# Fitting a nanobody to a BolA family protein

How can a binder cover hydrophobic side chains that lie among charged ones? Burying nonpolar surface is favorable, but stripping water from a charge is costly unless a partner compensates. The site on our target, a bacterial BolA family transcriptional regulator, poses this problem: its strands and helices mix leucine, methionine and tryptophan with arginine and glutamate.

Target sequence: MDPTEVEQLIKAGMPDAEVRVMSPDNTHFETLVVTEAFAGKRAIARHQLVYQCLGTLMGNEIHAMSIRAHTPEEWQALQAAD

Starting nanobody (VHH): QVQLQESGGGLVQAGGSLRLSCTTSGFTPRYYDLSWFRQAPGEEREFVGAIVLWFGGTDYADSVKGRFTISRDNAKNTFYLQMNSLKTEDTAVYYCARTRGLRRDSIPDVWGQGTQVTVSS

Computed backbone of the complex, before any changes:
Amino acid sequence: MDPTEVEQLIKAGMPDAEVRVMSPDNTHFETLVVTEAFAGKRAIARHQLVYQCLGTLMGNEIHAMSIRAHTPEEWQALQAAD
Amino acid sequence: QVQLQESGGGLVQAGGSLRLSCTTSGFTPRYYDLSWFRQAPGEEREFVGAIVLWFGGTDYADSVKGRFTISRDNAKNTFYLQMNSLKTEDTAVYYCARTRGLRRDSIPDVWGQGTQVTVSS
Repeated sequence: MDPTEVEQLIKAGMPDAEVRVMSPDNTHFETLVVTEAFAGKRAIARHQLVYQCLGTLMGNEIHAMSIRAHTPEEWQALQAAD
Repeated sequence: QVQLQESGGGLVQAGGSLRLSCTTSGFTPRYYDLSWFRQAPGEEREFVGAIVLWFGGTDYADSVKGRFTISRDNAKNTFYLQMNSLKTEDTAVYYCARTRGLRRDSIPDVWGQGTQVTVSS
């Protein structure tokens, strides 16, 4: 599955999110999602929100997905780095 | 302040190779894209390729795939564009740039000054 198609599906389910998907083989995906909607949620809950955008594609067209799920504030702090 | 500085441009014959360097300062690049763009006279700046640092991989424009390679040396705060099998249509000013990398379509927020590459036939 093309990573840009995965991006569009996640954006459709989470319209206020910034989404970036990379995959060298179109079957294993690295996914970055940044949205204020993650505020106050633990990592498992954040990942479940992303999976819900993809529905039955998870486990079929999408064999594995690694998720980096952050609020904008968390992402900005990572970019400010030591 | 954030700075990007290109070097390594010059004159090269078609079929030849050239390596450009971009030195970065004033930021930690780990969560950014570092990219190369080029601009021929009278044209808009064109994406050439990027290293996507949170992912650790590269992406290239179709016109340069298989000929150009981006690599990085974190110890020197430098990333490179290795250009092989150069063609006259590769003649341009080459710029390195930084994007925040949150979206595939993000616009660079910092640009270098550019280095001229001229490919003669």

Numbering is sequential along each chain, with no antibody scheme. All structures and binding changes here come from computation, not measurement. Each step changes the binder and is compared with the running best, initially the starting design.

## CDR2 and CDR3 on the target's strands

Step 1 combines F55V, R100L and L102H. Binder F55 rests against target M22, P24 and E30, R100 hydrogen-bonds to target Q79, and L102 contacts target E18, V34 and W75. According to the prediction, this variant binds worse than the running best. It has no reliable modelled pose. Weakening two hydrophobic contacts may be responsible, but the three changes cannot be separated.

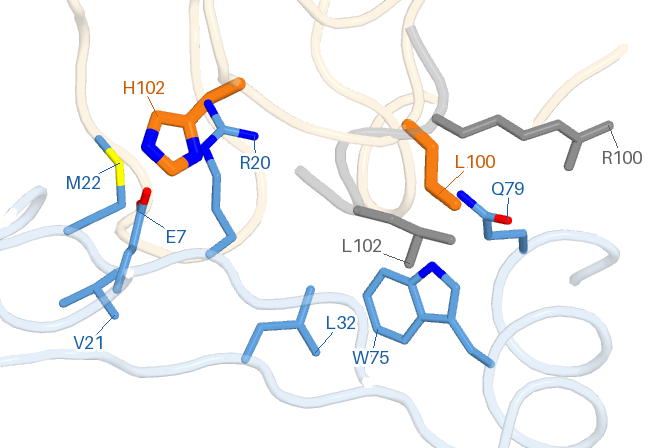
L102H and R100L on the earlier pose near target R20, W75 and Q79, with old side chains gray, new ones orange and target residues blue. These views use one predicted model apiece and draw its polar contacts as dashes; the description keeps to bonds found in a majority of the models.

Step 2 makes R103Y, replacing an arginine that lies against target E18 and forms a salt bridge with it. With this change, binding would probably be compromised. The variant cannot be placed with confidence, but a plausible reason is that tyrosine gives up an ion pair without supplying another.

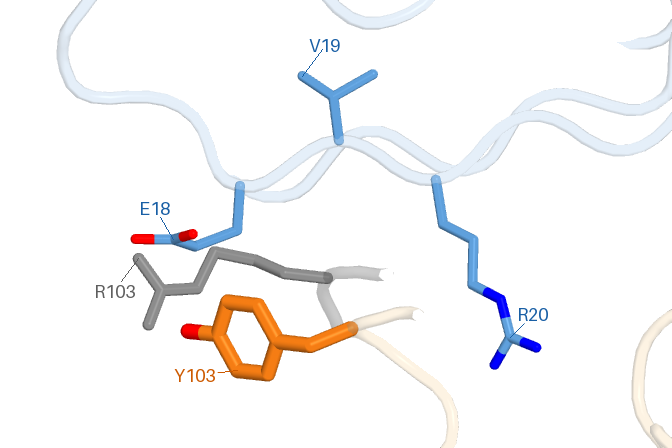
R103Y beside target E18, V19 and R20.

Step 3 joins F55P, R100Q and R103S, altering the ring on target M22, the hydrogen bonding to target Q79 and the salt bridge to target E18. The predicted outcome is a loss of affinity, so the starting design remains the running best. No dependable pose emerges, although the lost ion pair is again a suspect.

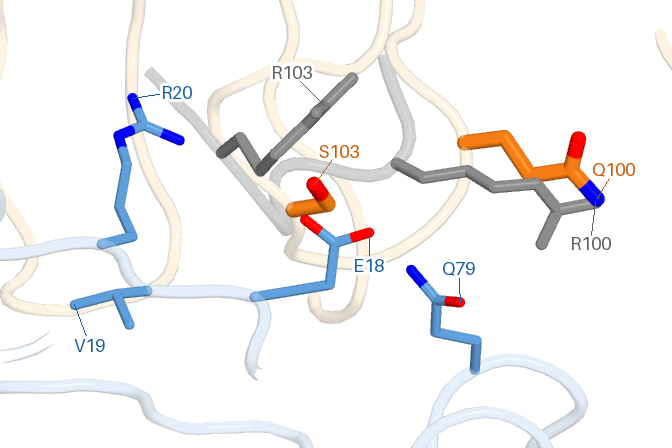
R103S and R100Q on the earlier pose, with target E18, R20 and Q79.

Step 4 makes W54V. The tryptophan touches target R20, M22, E30, T31, L32, R68 and W75, and its backbone hydrogen-bonds to R68. The variant is predicted to bind better and becomes the running best. Valine keeps the backbone bond and the W75 contact, while binder F55 leaves target P24 and gains R20, T31 and L32. In this setting, the smaller residue seems to let its aromatic neighbor settle onto the strands.

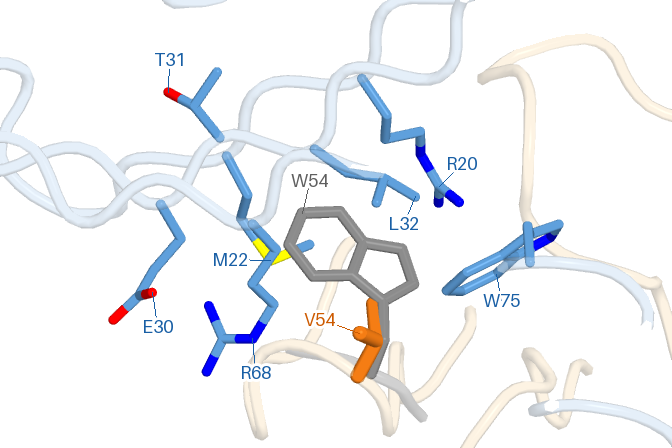
W54V among target R20, M22, L32, R68 and W75.

## Around target Q79 and R20

Step 5 makes Y32N in CDR1, where tyrosine leans on target Q79 and hydrogen-bonds to its backbone. Binding would probably be about the same, and Y32 stays. Asparagine only grazes Q79, but binder T28 gains a hydrogen bond to the backbone of target A80, and contacts with target R20 and Q79 reshuffle. The gains and losses may cancel.

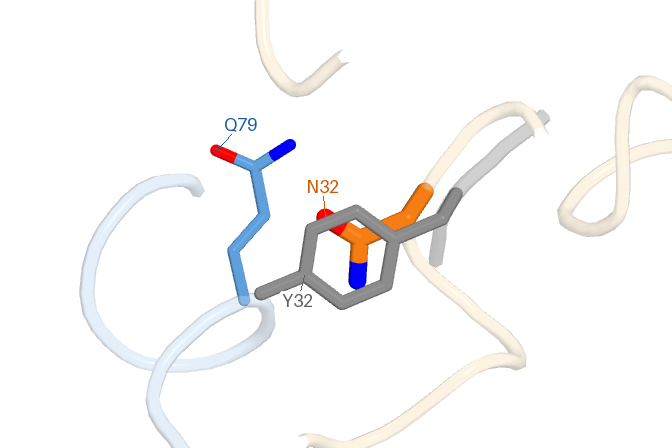
Y32N next to target Q79.

Step 6 makes V52D, at a valine that sits against target R20 and M22. The predicted outcome is a large loss of affinity, with no trustworthy pose. An acid near arginine may look attractive, but burying it beside methionine probably costs more than pairing returns, especially as binder D33 already pairs with R20.

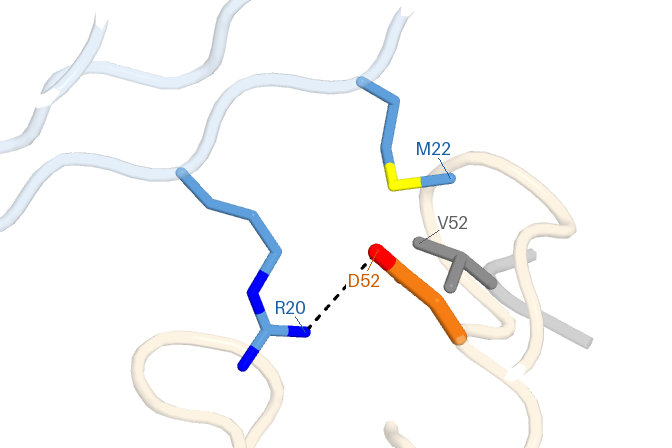
V52D with target R20 and M22.

Step 7 combines D33L, F55K and D59V. Binder D33 makes that salt bridge, F55 covers target R20, M22, E30, T31, L32 and R68, and D59 just brushes target M22. According to the prediction, the variant binds far worse than the running best. Its placement is uncertain. Removing the partner of target R20 while putting lysine near the arginines could leave too much positive charge together.

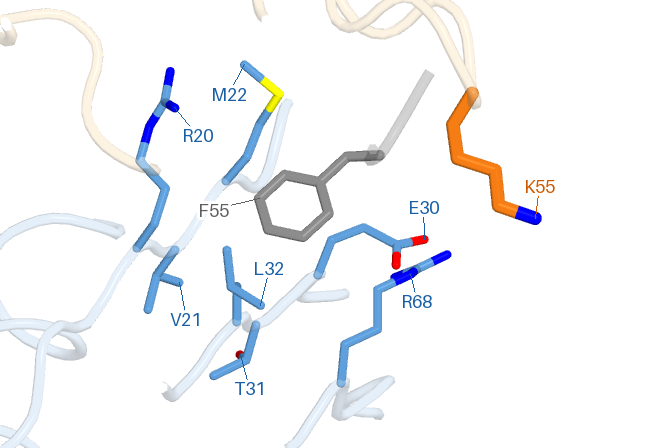
F55K on the earlier pose, with target R20, M22, E30 and R68.

## CDR1 and the target's C-terminal end

Step 8 makes Y31H. The tyrosine lies against target W75, L78 and Q79, and its backbone hydrogen-bonds to Q79. With histidine here, binding would probably improve, and the change is carried forward. H31 keeps those contacts and adds target D82, bonding to it through both backbone and side chain. The compact polar ring likely suits this junction of helix and acidic tail.

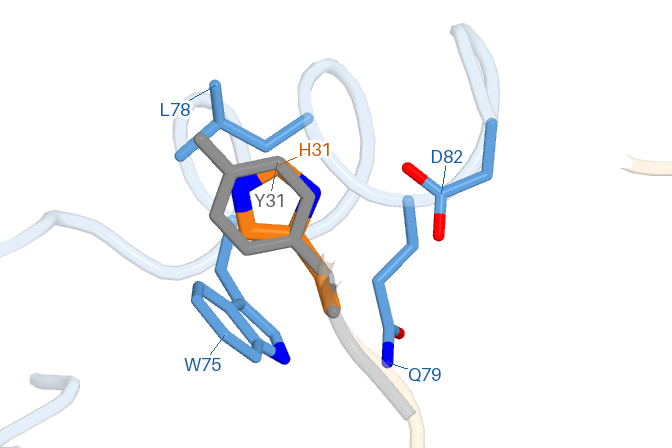
Y31H against target W75, L78, Q79 and D82.

Step 9 pairs F27K with R100L. Binder F27 scarcely reaches target D82, while the backbone of R100 hydrogen-bonds to target Q79. The predicted outcome is lower affinity, and neither change is kept. K27 remains marginal, and L100 loses the bond and only skims Q79. That loss may contribute, though neither change is tested alone.

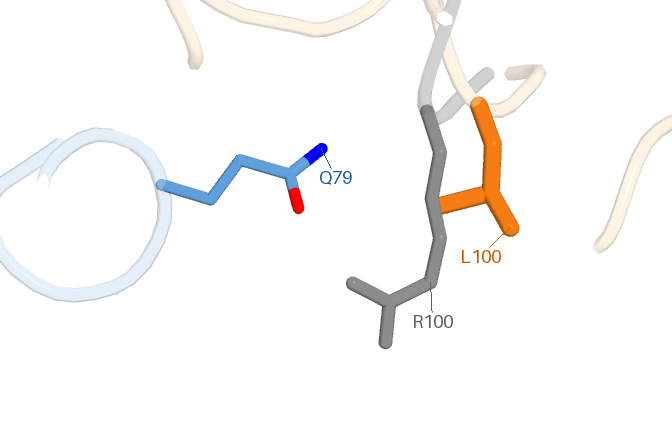
R100L near target Q79.

## The hydrophobic patch and its charged rim

Step 10 pairs F55M with L102I. Binder F55 spans the strands around target M22 and L32, and L102 touches target E18, V34 and W75. The variant is predicted to bind better and becomes the running best. Methionine keeps the ring's contacts except target R68, which binder V54 picks up. Isoleucine adds target V19, R20 and L32, and its backbone takes over a hydrogen bond to R20 from binder G101. Its branching may fit the strands more closely, but the credit belongs to the pair.

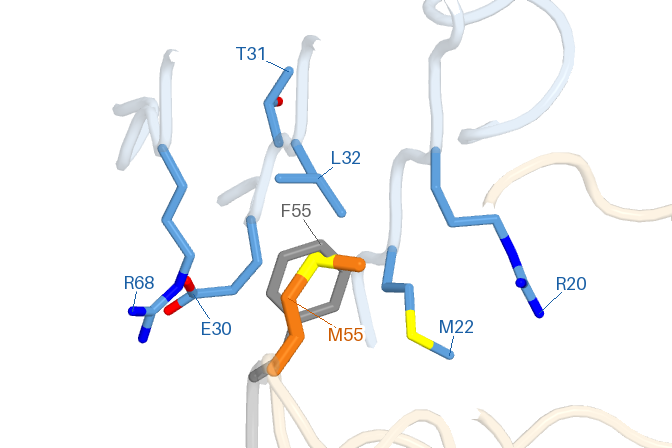
F55M over target R20, M22, E30, T31 and L32.

Step 11 combines T58S, I102A and R104N. Binder T58 grazes target M22, and I102 fills the patch just described. Binder R104 touches target T4, E7 and the like-charged R20, forming a salt bridge to E7 and a hydrogen bond to the backbone of target V21. Binding would probably be severely compromised. No reliable pose results, but alanine presumably leaves the patch uncovered, and asparagine lacks arginine's reach and charge.

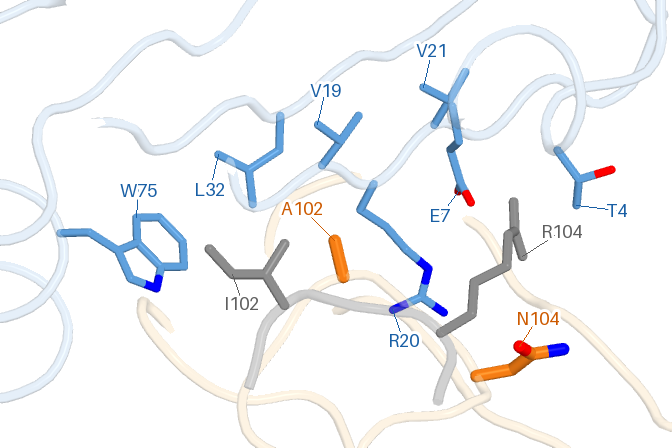
I102A and R104N on the earlier pose, with target E7, R20, V21, L32 and W75.

Step 12 makes T28S, V54W and R103E. Binder T28 touches target D82, V54 contacts target R68 and W75 with a backbone bond to R68, and R103 now rests on target E18 without a salt bridge. The predicted outcome is a gain of affinity, and all three changes are carried forward.

S28 makes backbone-to-backbone hydrogen bonds with target Q79 and A80 and also bonds to D82, although binder R30 and H31 lose their bonds to D82. W54 lies against target L32, R68 and W75, while E103 forms a salt bridge with target K11. Unlike tyrosine or serine at 103, glutamate offers a new ion pair, which may help. Tryptophan returns beside methionine instead of phenylalanine, so it may now fit better, or the other changes may outweigh its cost.

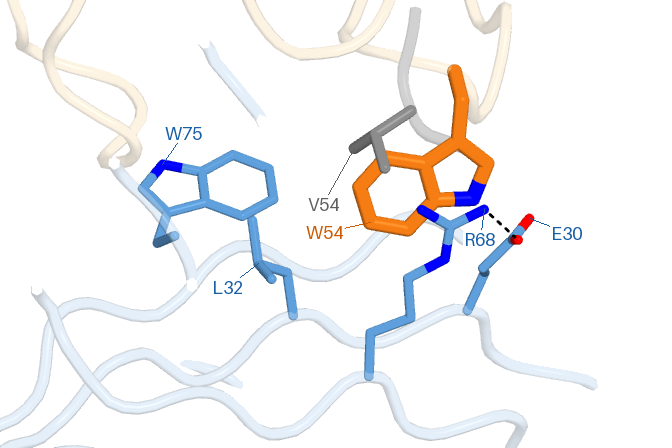
V54W with target E30, L32, R68 and W75.

Step 13 combines Y32Q, G57A and R104I. Binder Y32 leans on target Q79, G57 hardly meets target M22, and R104 bonds to target E7 and V21. According to the prediction, this variant binds far worse than the running best. Its contacts cannot be assigned confidently. Since position 32 tolerates asparagine in step 5, losing the arginine is the likelier cause, though this is unproven.

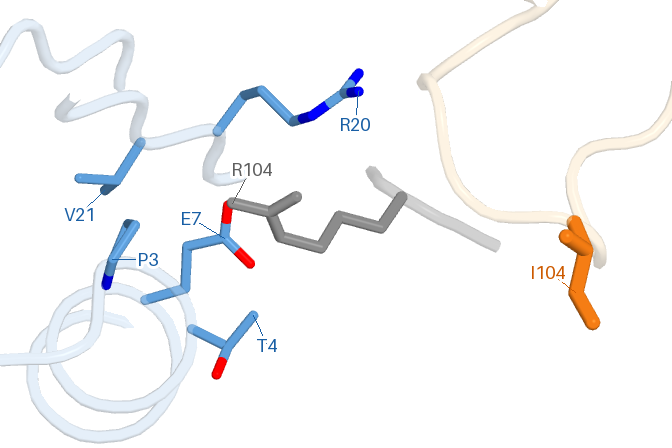
R104I on the earlier pose, with target T4, E7, R20 and V21.

Step 14 makes I102P, where isoleucine covers target E18, R20, L32, V34 and W75. Binding would probably suffer greatly. Proline retains the backbone bond to R20 but no longer packs against R20 or W75. Binder R104 also loses target T4, and E103 sits near the like charge of target E18. The rigid ring probably both covers less surface and shifts the loop.

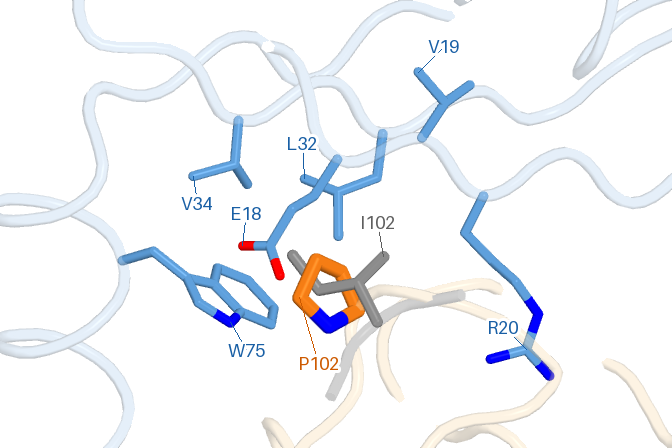
I102P among target E18, R20, L32, V34 and W75.

## The C-terminal helix and its neighbors

Step 15 combines H31F, W54D and M55D. Binder H31 contacts target W75, L78 and Q79 and hydrogen-bonds to the L78 backbone. W54 covers target L32, R68 and W75, and M55 covers target M22, E30 and T31. The predicted outcome is a large loss of affinity, without a dependable pose. Two acids likely suit this partly nonpolar surface near target E30 poorly, and phenylalanine cannot make histidine's side-chain hydrogen bond.

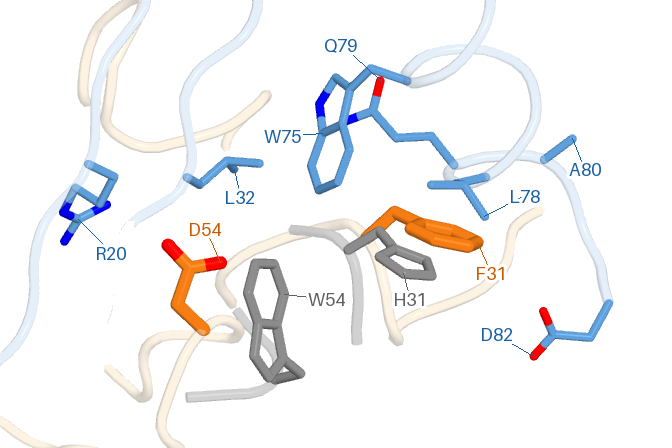
H31F and W54D on the earlier pose, with target L32, W75, L78 and Q79.

Step 16 pairs S28F with R100T. Binder S28 bonds to target Q79, A80 and D82, whereas R100 now only brushes target Q79. The variant is predicted to bind far worse than the running best. F28 barely reaches D82, T100 has no steady contact, and binder V52 and L53 lose target R20. The bulky ring may disrupt the hydrogen bonds to the tail, though R100T could contribute.

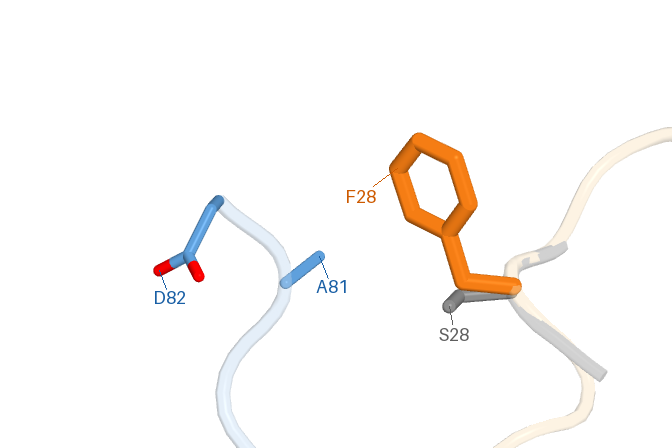
S28F near target A81 and D82, with the old binder laid onto the new pose.

## The whole interface

The best design overall comes from step 12. It differs from the start by T28S, Y31H, F55M, L102I and R103E, has a confidently modelled interface, and is predicted to bind far better.

Final sequence: QVQLQESGGGLVQAGGSLRLSCTTSGFSPRHYDLSWFRQAPGEEREFVGAIVLWMGGTDYADSVKGRFTISRDNAKNTFYLQMNSLKTEDTAVYYCARTRGIERDSIPDVWGQGTQVTVSS

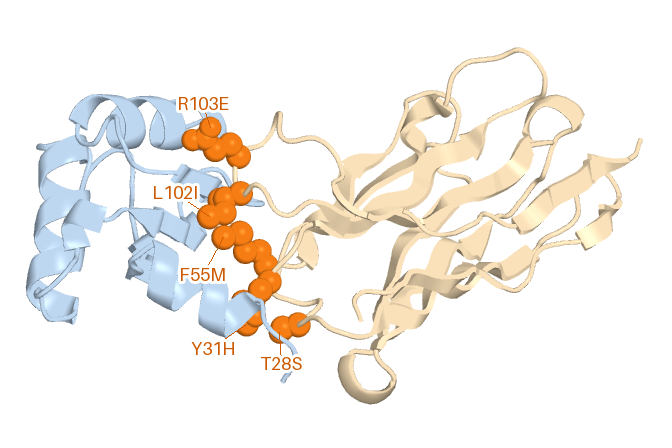
The final complex, with the target pale blue, the binder pale orange and side chains that differ from the start as orange spheres.

The predictions favor a hydrophobic center on the binder: isoleucine at 102 over target L32, V34 and W75, valine at 52 against target R20 and M22, and nonpolar residues at 54 and 55. Those two neighbors are best judged together, with tryptophan and methionine in the best design.

Around this center, they favor paired charges: binder D33 with target R20, binder E103 with target K11, and binder R104 with target E7. At the target's C-terminal end, they favor compact hydrogen-bonding residues, serine at binder position 28 and histidine at 31.

They disfavor aspartate at 52, proline at 102 and tyrosine at 103. Less certainly, because these changes come in groups, they also disfavor charges at 54 or 55, bulk at 28, and replacing binder D33, R100 or R104.